Side-chain preferences of a minibinder against a DUF2188 protein

The target was a bacterial DUF2188 domain-containing protein, possibly represented here by a single domain. Its site comprised one face of a helix and the neighbouring strands and loops.

Target sequence: MANDRNVWVVGSKDGWKVKREGASRASSAHRTQAEAWTEARKLAQQSRGEAFLQGLDGRIRERNSFGNDPHSRRG

Starting 72-residue minibinder: SLKREIRETKRILKELKIELRDTKAEIKRKSAKGPKSFSKEDRKVYNRQVIRLKDLIEEYKEKLAALEKEAQ

The target's helix supplied Gln33, Ala34, Glu35, Trp37, Thr38 and Arg41, its strands Trp16, Arg61 and Glu62, and its loops Arg31, Thr32, Gly55, Leu56 and Asp57. The binder met this surface with two helices. Each trial altered the current lead, the best design up to that point, and was judged against it. All structures and outcomes came from computational prediction, and none was measured.

Trial 1 made the substitution Q49V in helix 2. One would expect this variant to bind far more tightly than the starting design. Gln49 had rested against target Gln33 and Ala34, hydrogen-bonding to the former. Valine kept only the Ala34 contact, and binder Arg52 took up a bond to Gln33, suggesting that a compact, nonpolar residue fitted better so close to the target helix. V49 was carried forward.

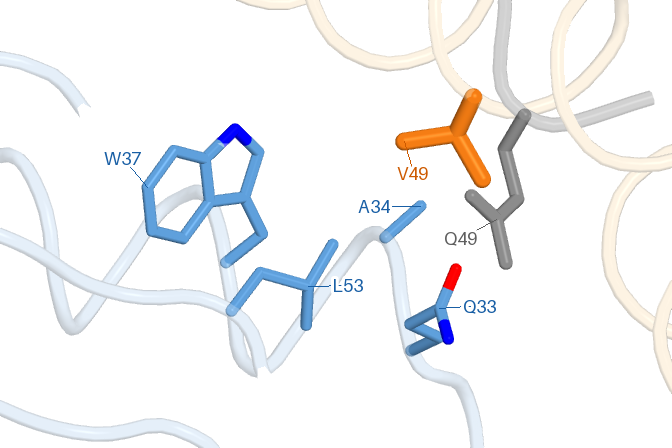
Q49V near target Gln33, Ala34 and Trp37, with the old side chain gray, the new one orange and target residues blue. The close-ups each come from a single predicted structure, whose polar contacts are dashed; the description keeps to bonds found in a majority of the models.

Trial 2 combined R48K and V49L in helix 2. There was reason to expect weaker binding. Lysine lost the salt bridge that Arg48 had made with target Glu62, while leucine spread over target Gln33 and Ala34. Binder Arg52 also gave up its links to Gln33 and Glu62. Lost charge pairing or added bulk could have been responsible.

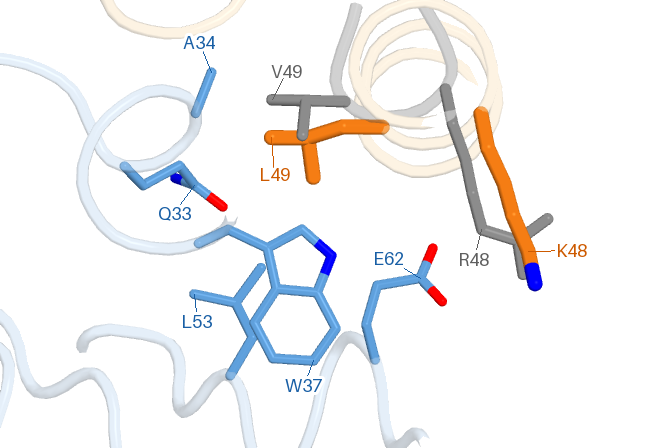
R48K and V49L with target Gln33, Ala34, Trp37 and Glu62.

Trial 3 paired V45S with A66E, both in helix 2, and predicted binding was much lower. Val45 had lain against target Trp37 and Arg41, whereas serine offered only a hydrogen bond to Arg41. Binder position 66 made no lasting contact in either form, so lost nonpolar packing was the likelier cause, although the substitutions were not separated.

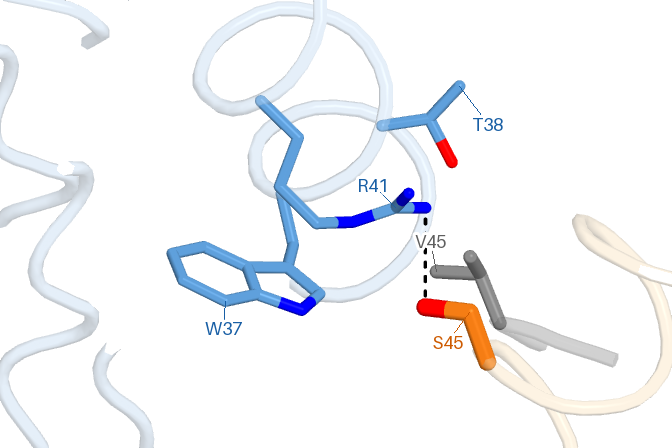
V45S with target Trp37, Thr38 and Arg41.

Trial 4 introduced I18F in helix 1 and V49Q in helix 2. One would expect the variant to bind far more weakly. Binder position 18 stayed clear of the target. The restored glutamine reclaimed target Gln33, and binder Arg52 lost its bond there along with its packing against target Arg61 and Glu62. This mirrored trial 1, though a contribution from I18F could not be excluded.

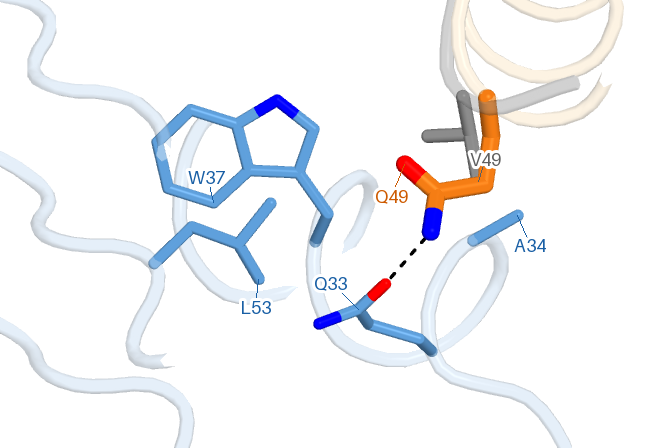
V49Q with target Gln33, Ala34 and Trp37.

Trial 5 placed a phenylalanine in each helix, through E19F and R48F. There was reason to expect much weaker binding. Binder Glu19 had hydrogen-bonded to target Trp16 and the Gln33 backbone, and binder Arg48 had paired with target Glu62. Phenylalanine can do neither, but the variant could not be placed reliably, leaving its contacts unknown.

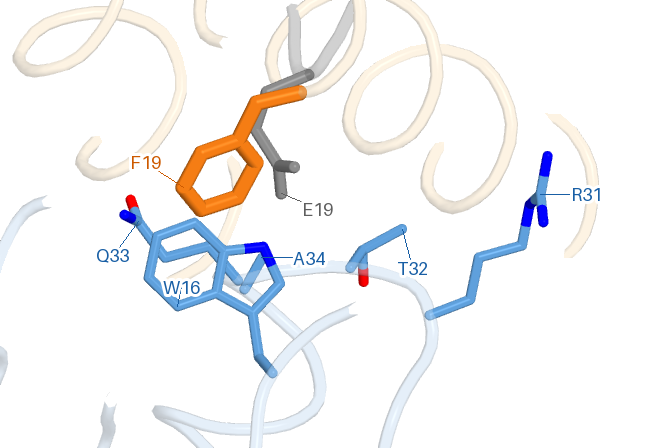
E19F, with the variant laid onto the earlier design's pose, near target Trp16, Thr32 and Gln33.

In trial 6, Y60Q in helix 2 lowered predicted binding. Tyrosine had hydrogen-bonded to target Asp57, while glutamine found no steady partner. The long, rigid aromatic side chain may have been better at spanning the gap to this loop.

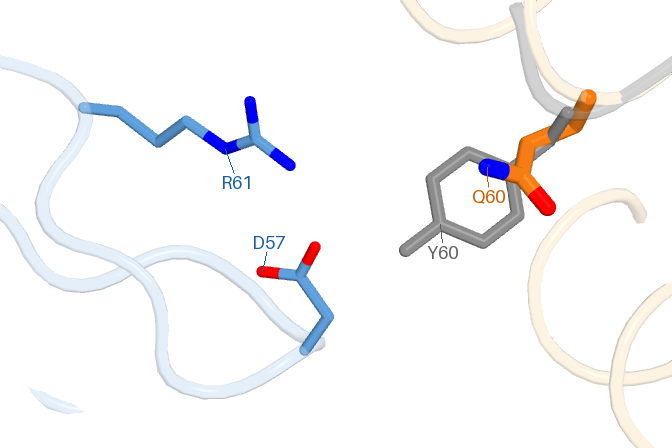
Y60Q with target Asp57 and Arg61.

Trial 7 tested E59W in helix 2. One would expect this variant to bind far more weakly. Glu59 had only grazed target Arg59, and no dependable arrangement emerged with tryptophan. So slight a contact did not explain the size of the loss.

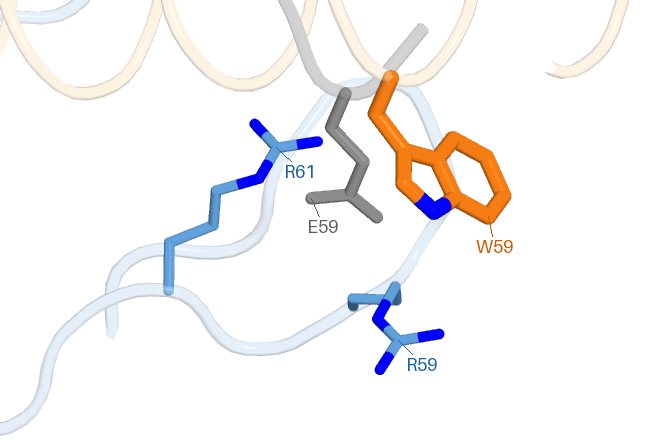
E59W with target Arg59 and Arg61.

Trial 8 made R52T in helix 2, giving reason to expect weaker binding. Arginine had hydrogen-bonded to target Gln33, lain along Arg61 and Glu62, and formed a salt bridge with the latter. Threonine managed just a hydrogen bond to Glu62, perhaps being too small and polar to replace that packing.

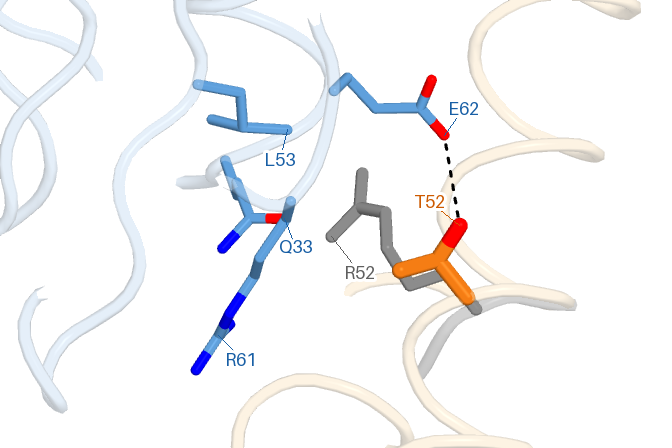
R52T with target Gln33, Arg61 and Glu62.

Trial 9 combined L16Y in helix 1 with L53T in helix 2, and predicted binding was higher. Where Leu16 had made no stable contact, tyrosine leaned on target Leu56 and hydrogen-bonded to its backbone. Binder position 53 lost a marginal contact with target Gln33. The tyrosine's reach offered a plausible explanation, but neither substitution was tested alone. Both entered the current lead.

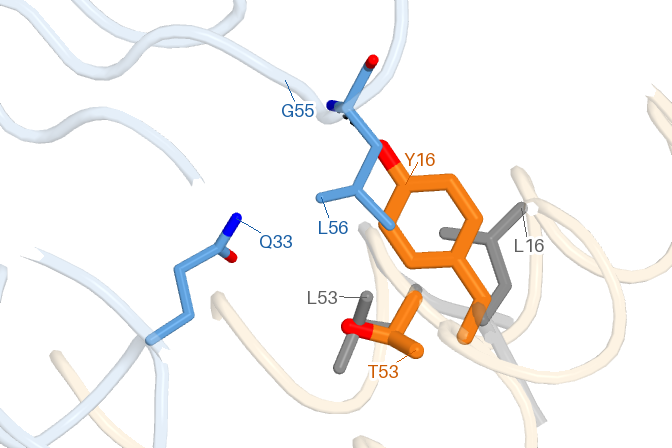
L16Y and L53T with target Gln33, Gly55 and Leu56.

Trial 10 tested V45I in helix 2. One would expect the variant to bind about as tightly as the current lead. Valine contacted target Trp37 in this comparison, and isoleucine target Arg41, so either branched, nonpolar residue seemed adequate. Valine was retained.

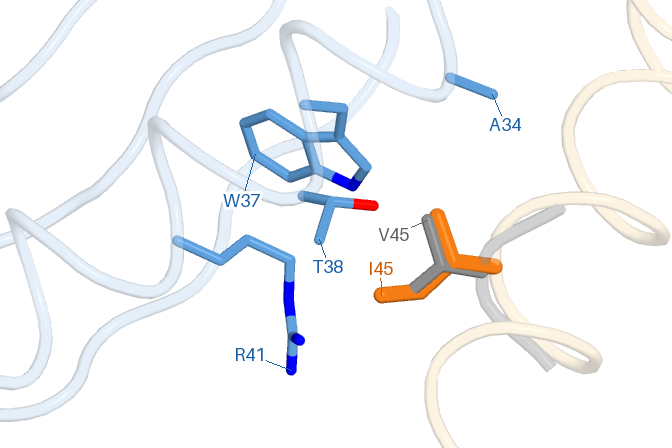
V45I with target Ala34, Trp37, Thr38 and Arg41.

Trial 11 introduced L56Y in the binder's helix 2. There was reason to expect much weaker binding. Tyrosine pressed against target Arg61, which leucine had only brushed, and binder Glu59 gained a salt bridge to it. However, packing was lost between binder Ile12 and target Leu56, and between binder Arg48 and target Glu62. The larger ring may have disturbed the wider fit.

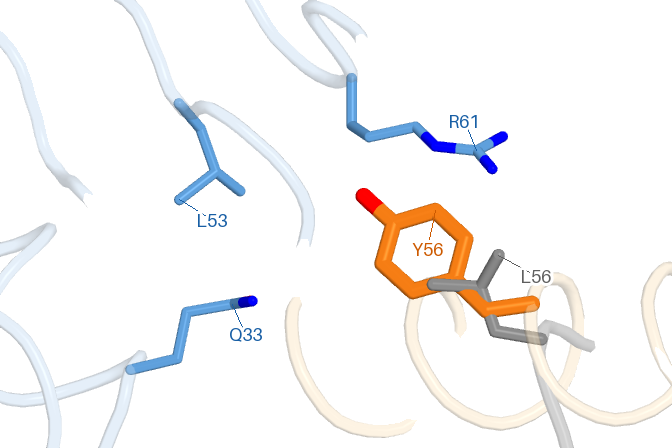
L56Y with target Gln33, Leu53 and Arg61.

In trial 12, E19D in helix 1 raised predicted binding. Aspartate preserved the hydrogen bonds to target Trp16 and the Gln33 backbone and added one to the Gln33 side chain. Binder Tyr16 now reached target Trp16, binder Val49 reached Gln33, and binder Arg52 moved its hydrogen bond from Gln33 to the backbone of target Arg61. The shorter acid apparently allowed a closer fit, and it was carried forward.

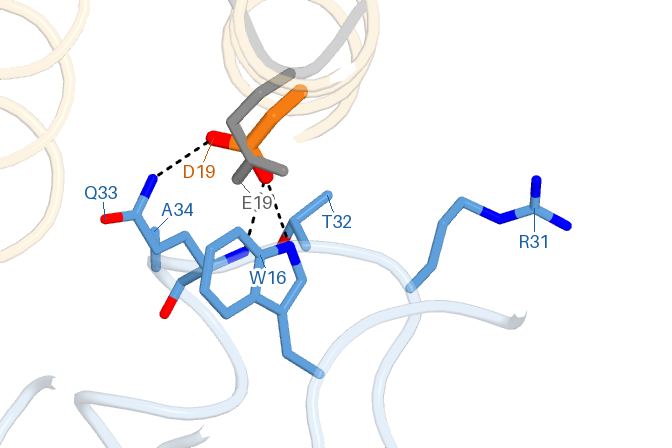
E19D with target Trp16, Thr32 and Gln33.

Trial 13 made I12Y in helix 1. One would expect about equally tight binding. Tyrosine kept isoleucine's contacts with target Leu56 and Asp57 and added a hydrogen bond to the Leu56 backbone, which may merely have replaced one to water. It was not adopted.

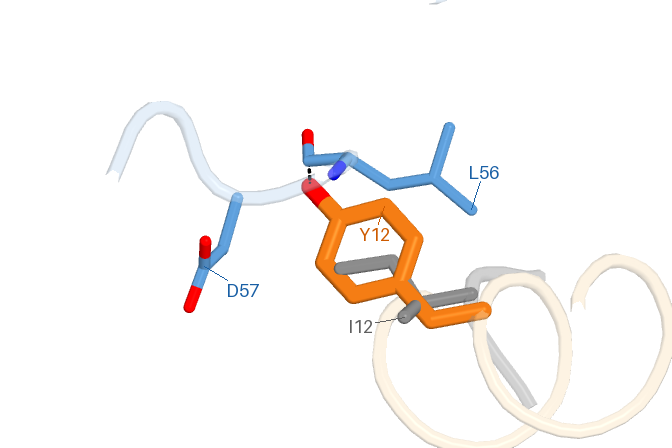
I12Y with target Leu56 and Asp57.

Trial 14 tested I12A at the same position, with reason to expect neither stronger nor weaker binding. Alanine still touched target Leu56 but not Asp57, suggesting that size mattered little here. Binder Tyr60 also lost its hydrogen bond to Asp57, so that bond alone probably did not explain trial 6. Ile12 stayed.

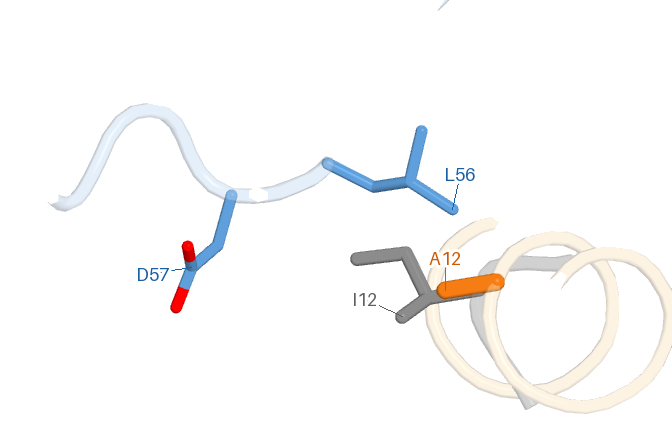
I12A with target Leu56 and Asp57.

For R52I in helix 2, the subject of trial 15, predicted binding held steady. Isoleucine gave up arginine's salt bridge and its contacts with target Arg61, but still lay against target Glu62. Meanwhile, binder Val49 reached target Trp37 and binder Glu59 paired with Arg61. Packing may thus have mattered more than charge, although threonine had been tested in an earlier background. Arg52 remained.

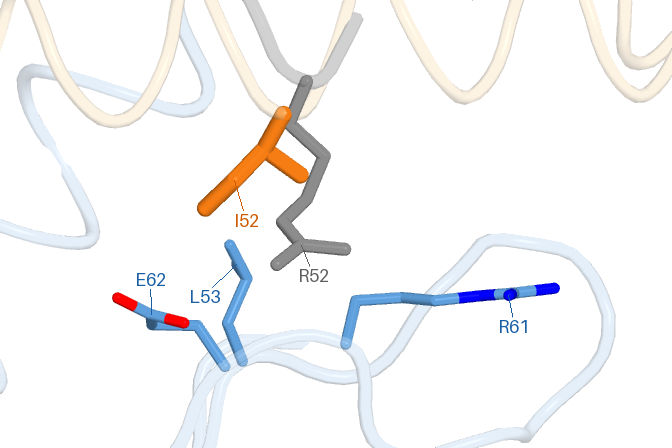
R52I with target Leu53, Arg61 and Glu62.

Trial 16 introduced D22L in helix 1. One would expect the variant to bind about as tightly as before. Aspartate had skimmed target Arg31 and Thr32, whereas leucine settled against Thr32, as did binder Glu26. Extra packing on this polar loop seemed to be worth little, and the current lead was unchanged.

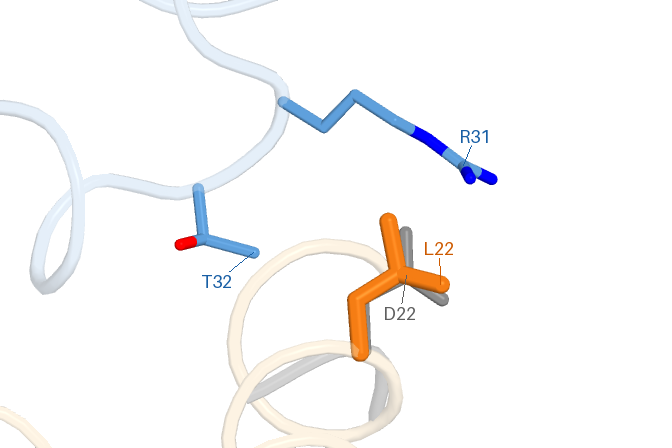
D22L with target Arg31 and Thr32.

Trial 17 paired E15D and Y16I in helix 1. There was reason to expect weaker binding. The shorter Asp15 scarcely reached target Leu56. Ile16 still touched that leucine but lacked tyrosine's bond to its backbone and contact with target Trp16. Both substitutions reduced contact, and their effects could not be separated.

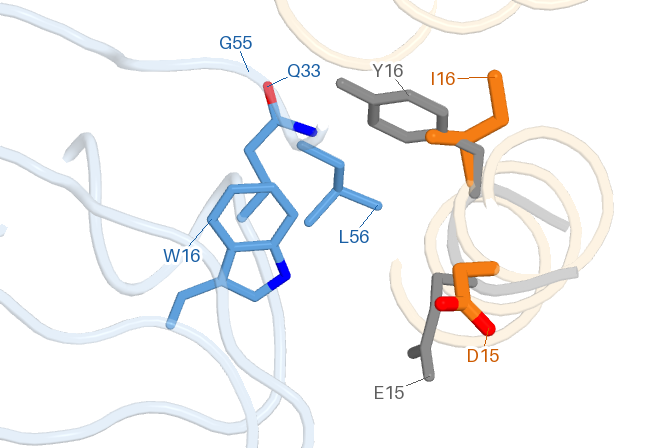
E15D and Y16I with target Trp16, Gln33, Gly55 and Leu56.

For Y46K in helix 2, tested in trial 18, predicted binding was much lower. Tyrosine had covered target Ala34, whereas lysine made no lasting contact. The binder shifted, and its Asp19 packing and a Thr53 hydrogen bond at target Gln33 were lost, as was its Arg52 packing on target Glu62. The ring probably helped to seat the binder in a way that a flexible, charged chain could not.

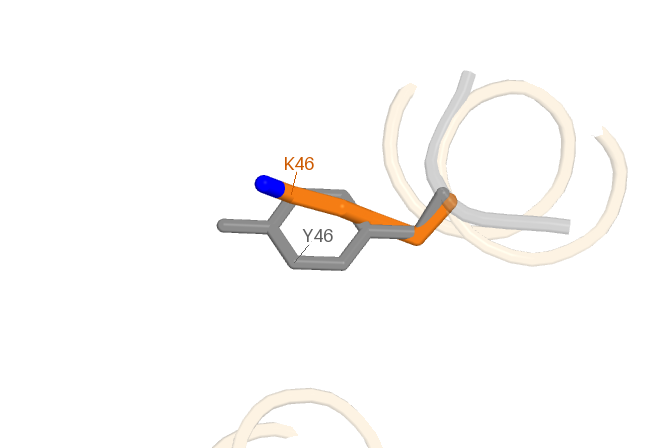
Y46K, with the old binder laid onto the new pose and no target residue near enough to draw.

The best design overall was that of trial 12, carrying L16Y, E19D, Q49V and L53T. It had a confidently modelled interface and was predicted to bind far more tightly than the starting design.

Final sequence: SLKREIRETKRILKEYKIDLRDTKAEIKRKSAKGPKSFSKEDRKVYNRVVIRTKDLIEEYKEKLAALEKEAQ

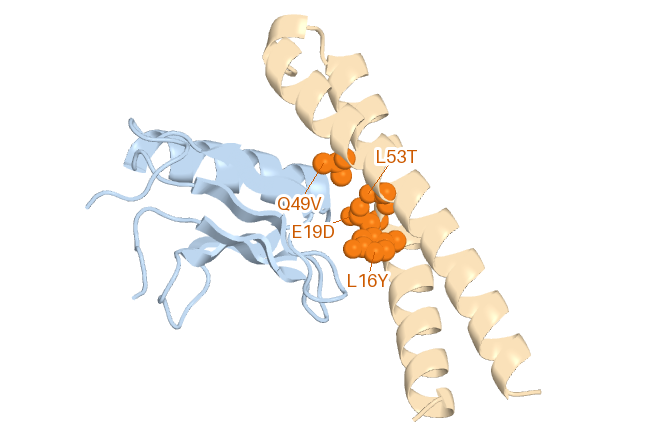
The final complex, with the target pale blue, the binder pale orange and side chains that differ from the start as orange spheres.

Against the target helix, the predictions favored compact, nonpolar binder residues, namely valine at 49 and valine or isoleucine at 45, with tyrosine at 46 over target Ala34. Toward target Trp16, Gln33 and Leu56, they favored a short hydrogen-bond acceptor, aspartate, at binder position 19 and tyrosine at 16, the latter introduced together with Thr53. Along target Asp57, Arg61 and Glu62, they favored keeping binder Arg48, Leu56 and Tyr60, with a side chain able to pack at 52, either arginine or isoleucine. Binder positions 12 and 22 tolerated the substitutions tried.

The predictions argued against large aromatic residues at binder positions 56 and 59, lysine at 46, glutamine at 49 or 60, and threonine at 52. On the less certain evidence of paired substitutions, they also disfavored serine at 45 and phenylalanine at the polar positions 19 and 48. Overall, they favored side chains whose length matched the available space over those that simply added contacts.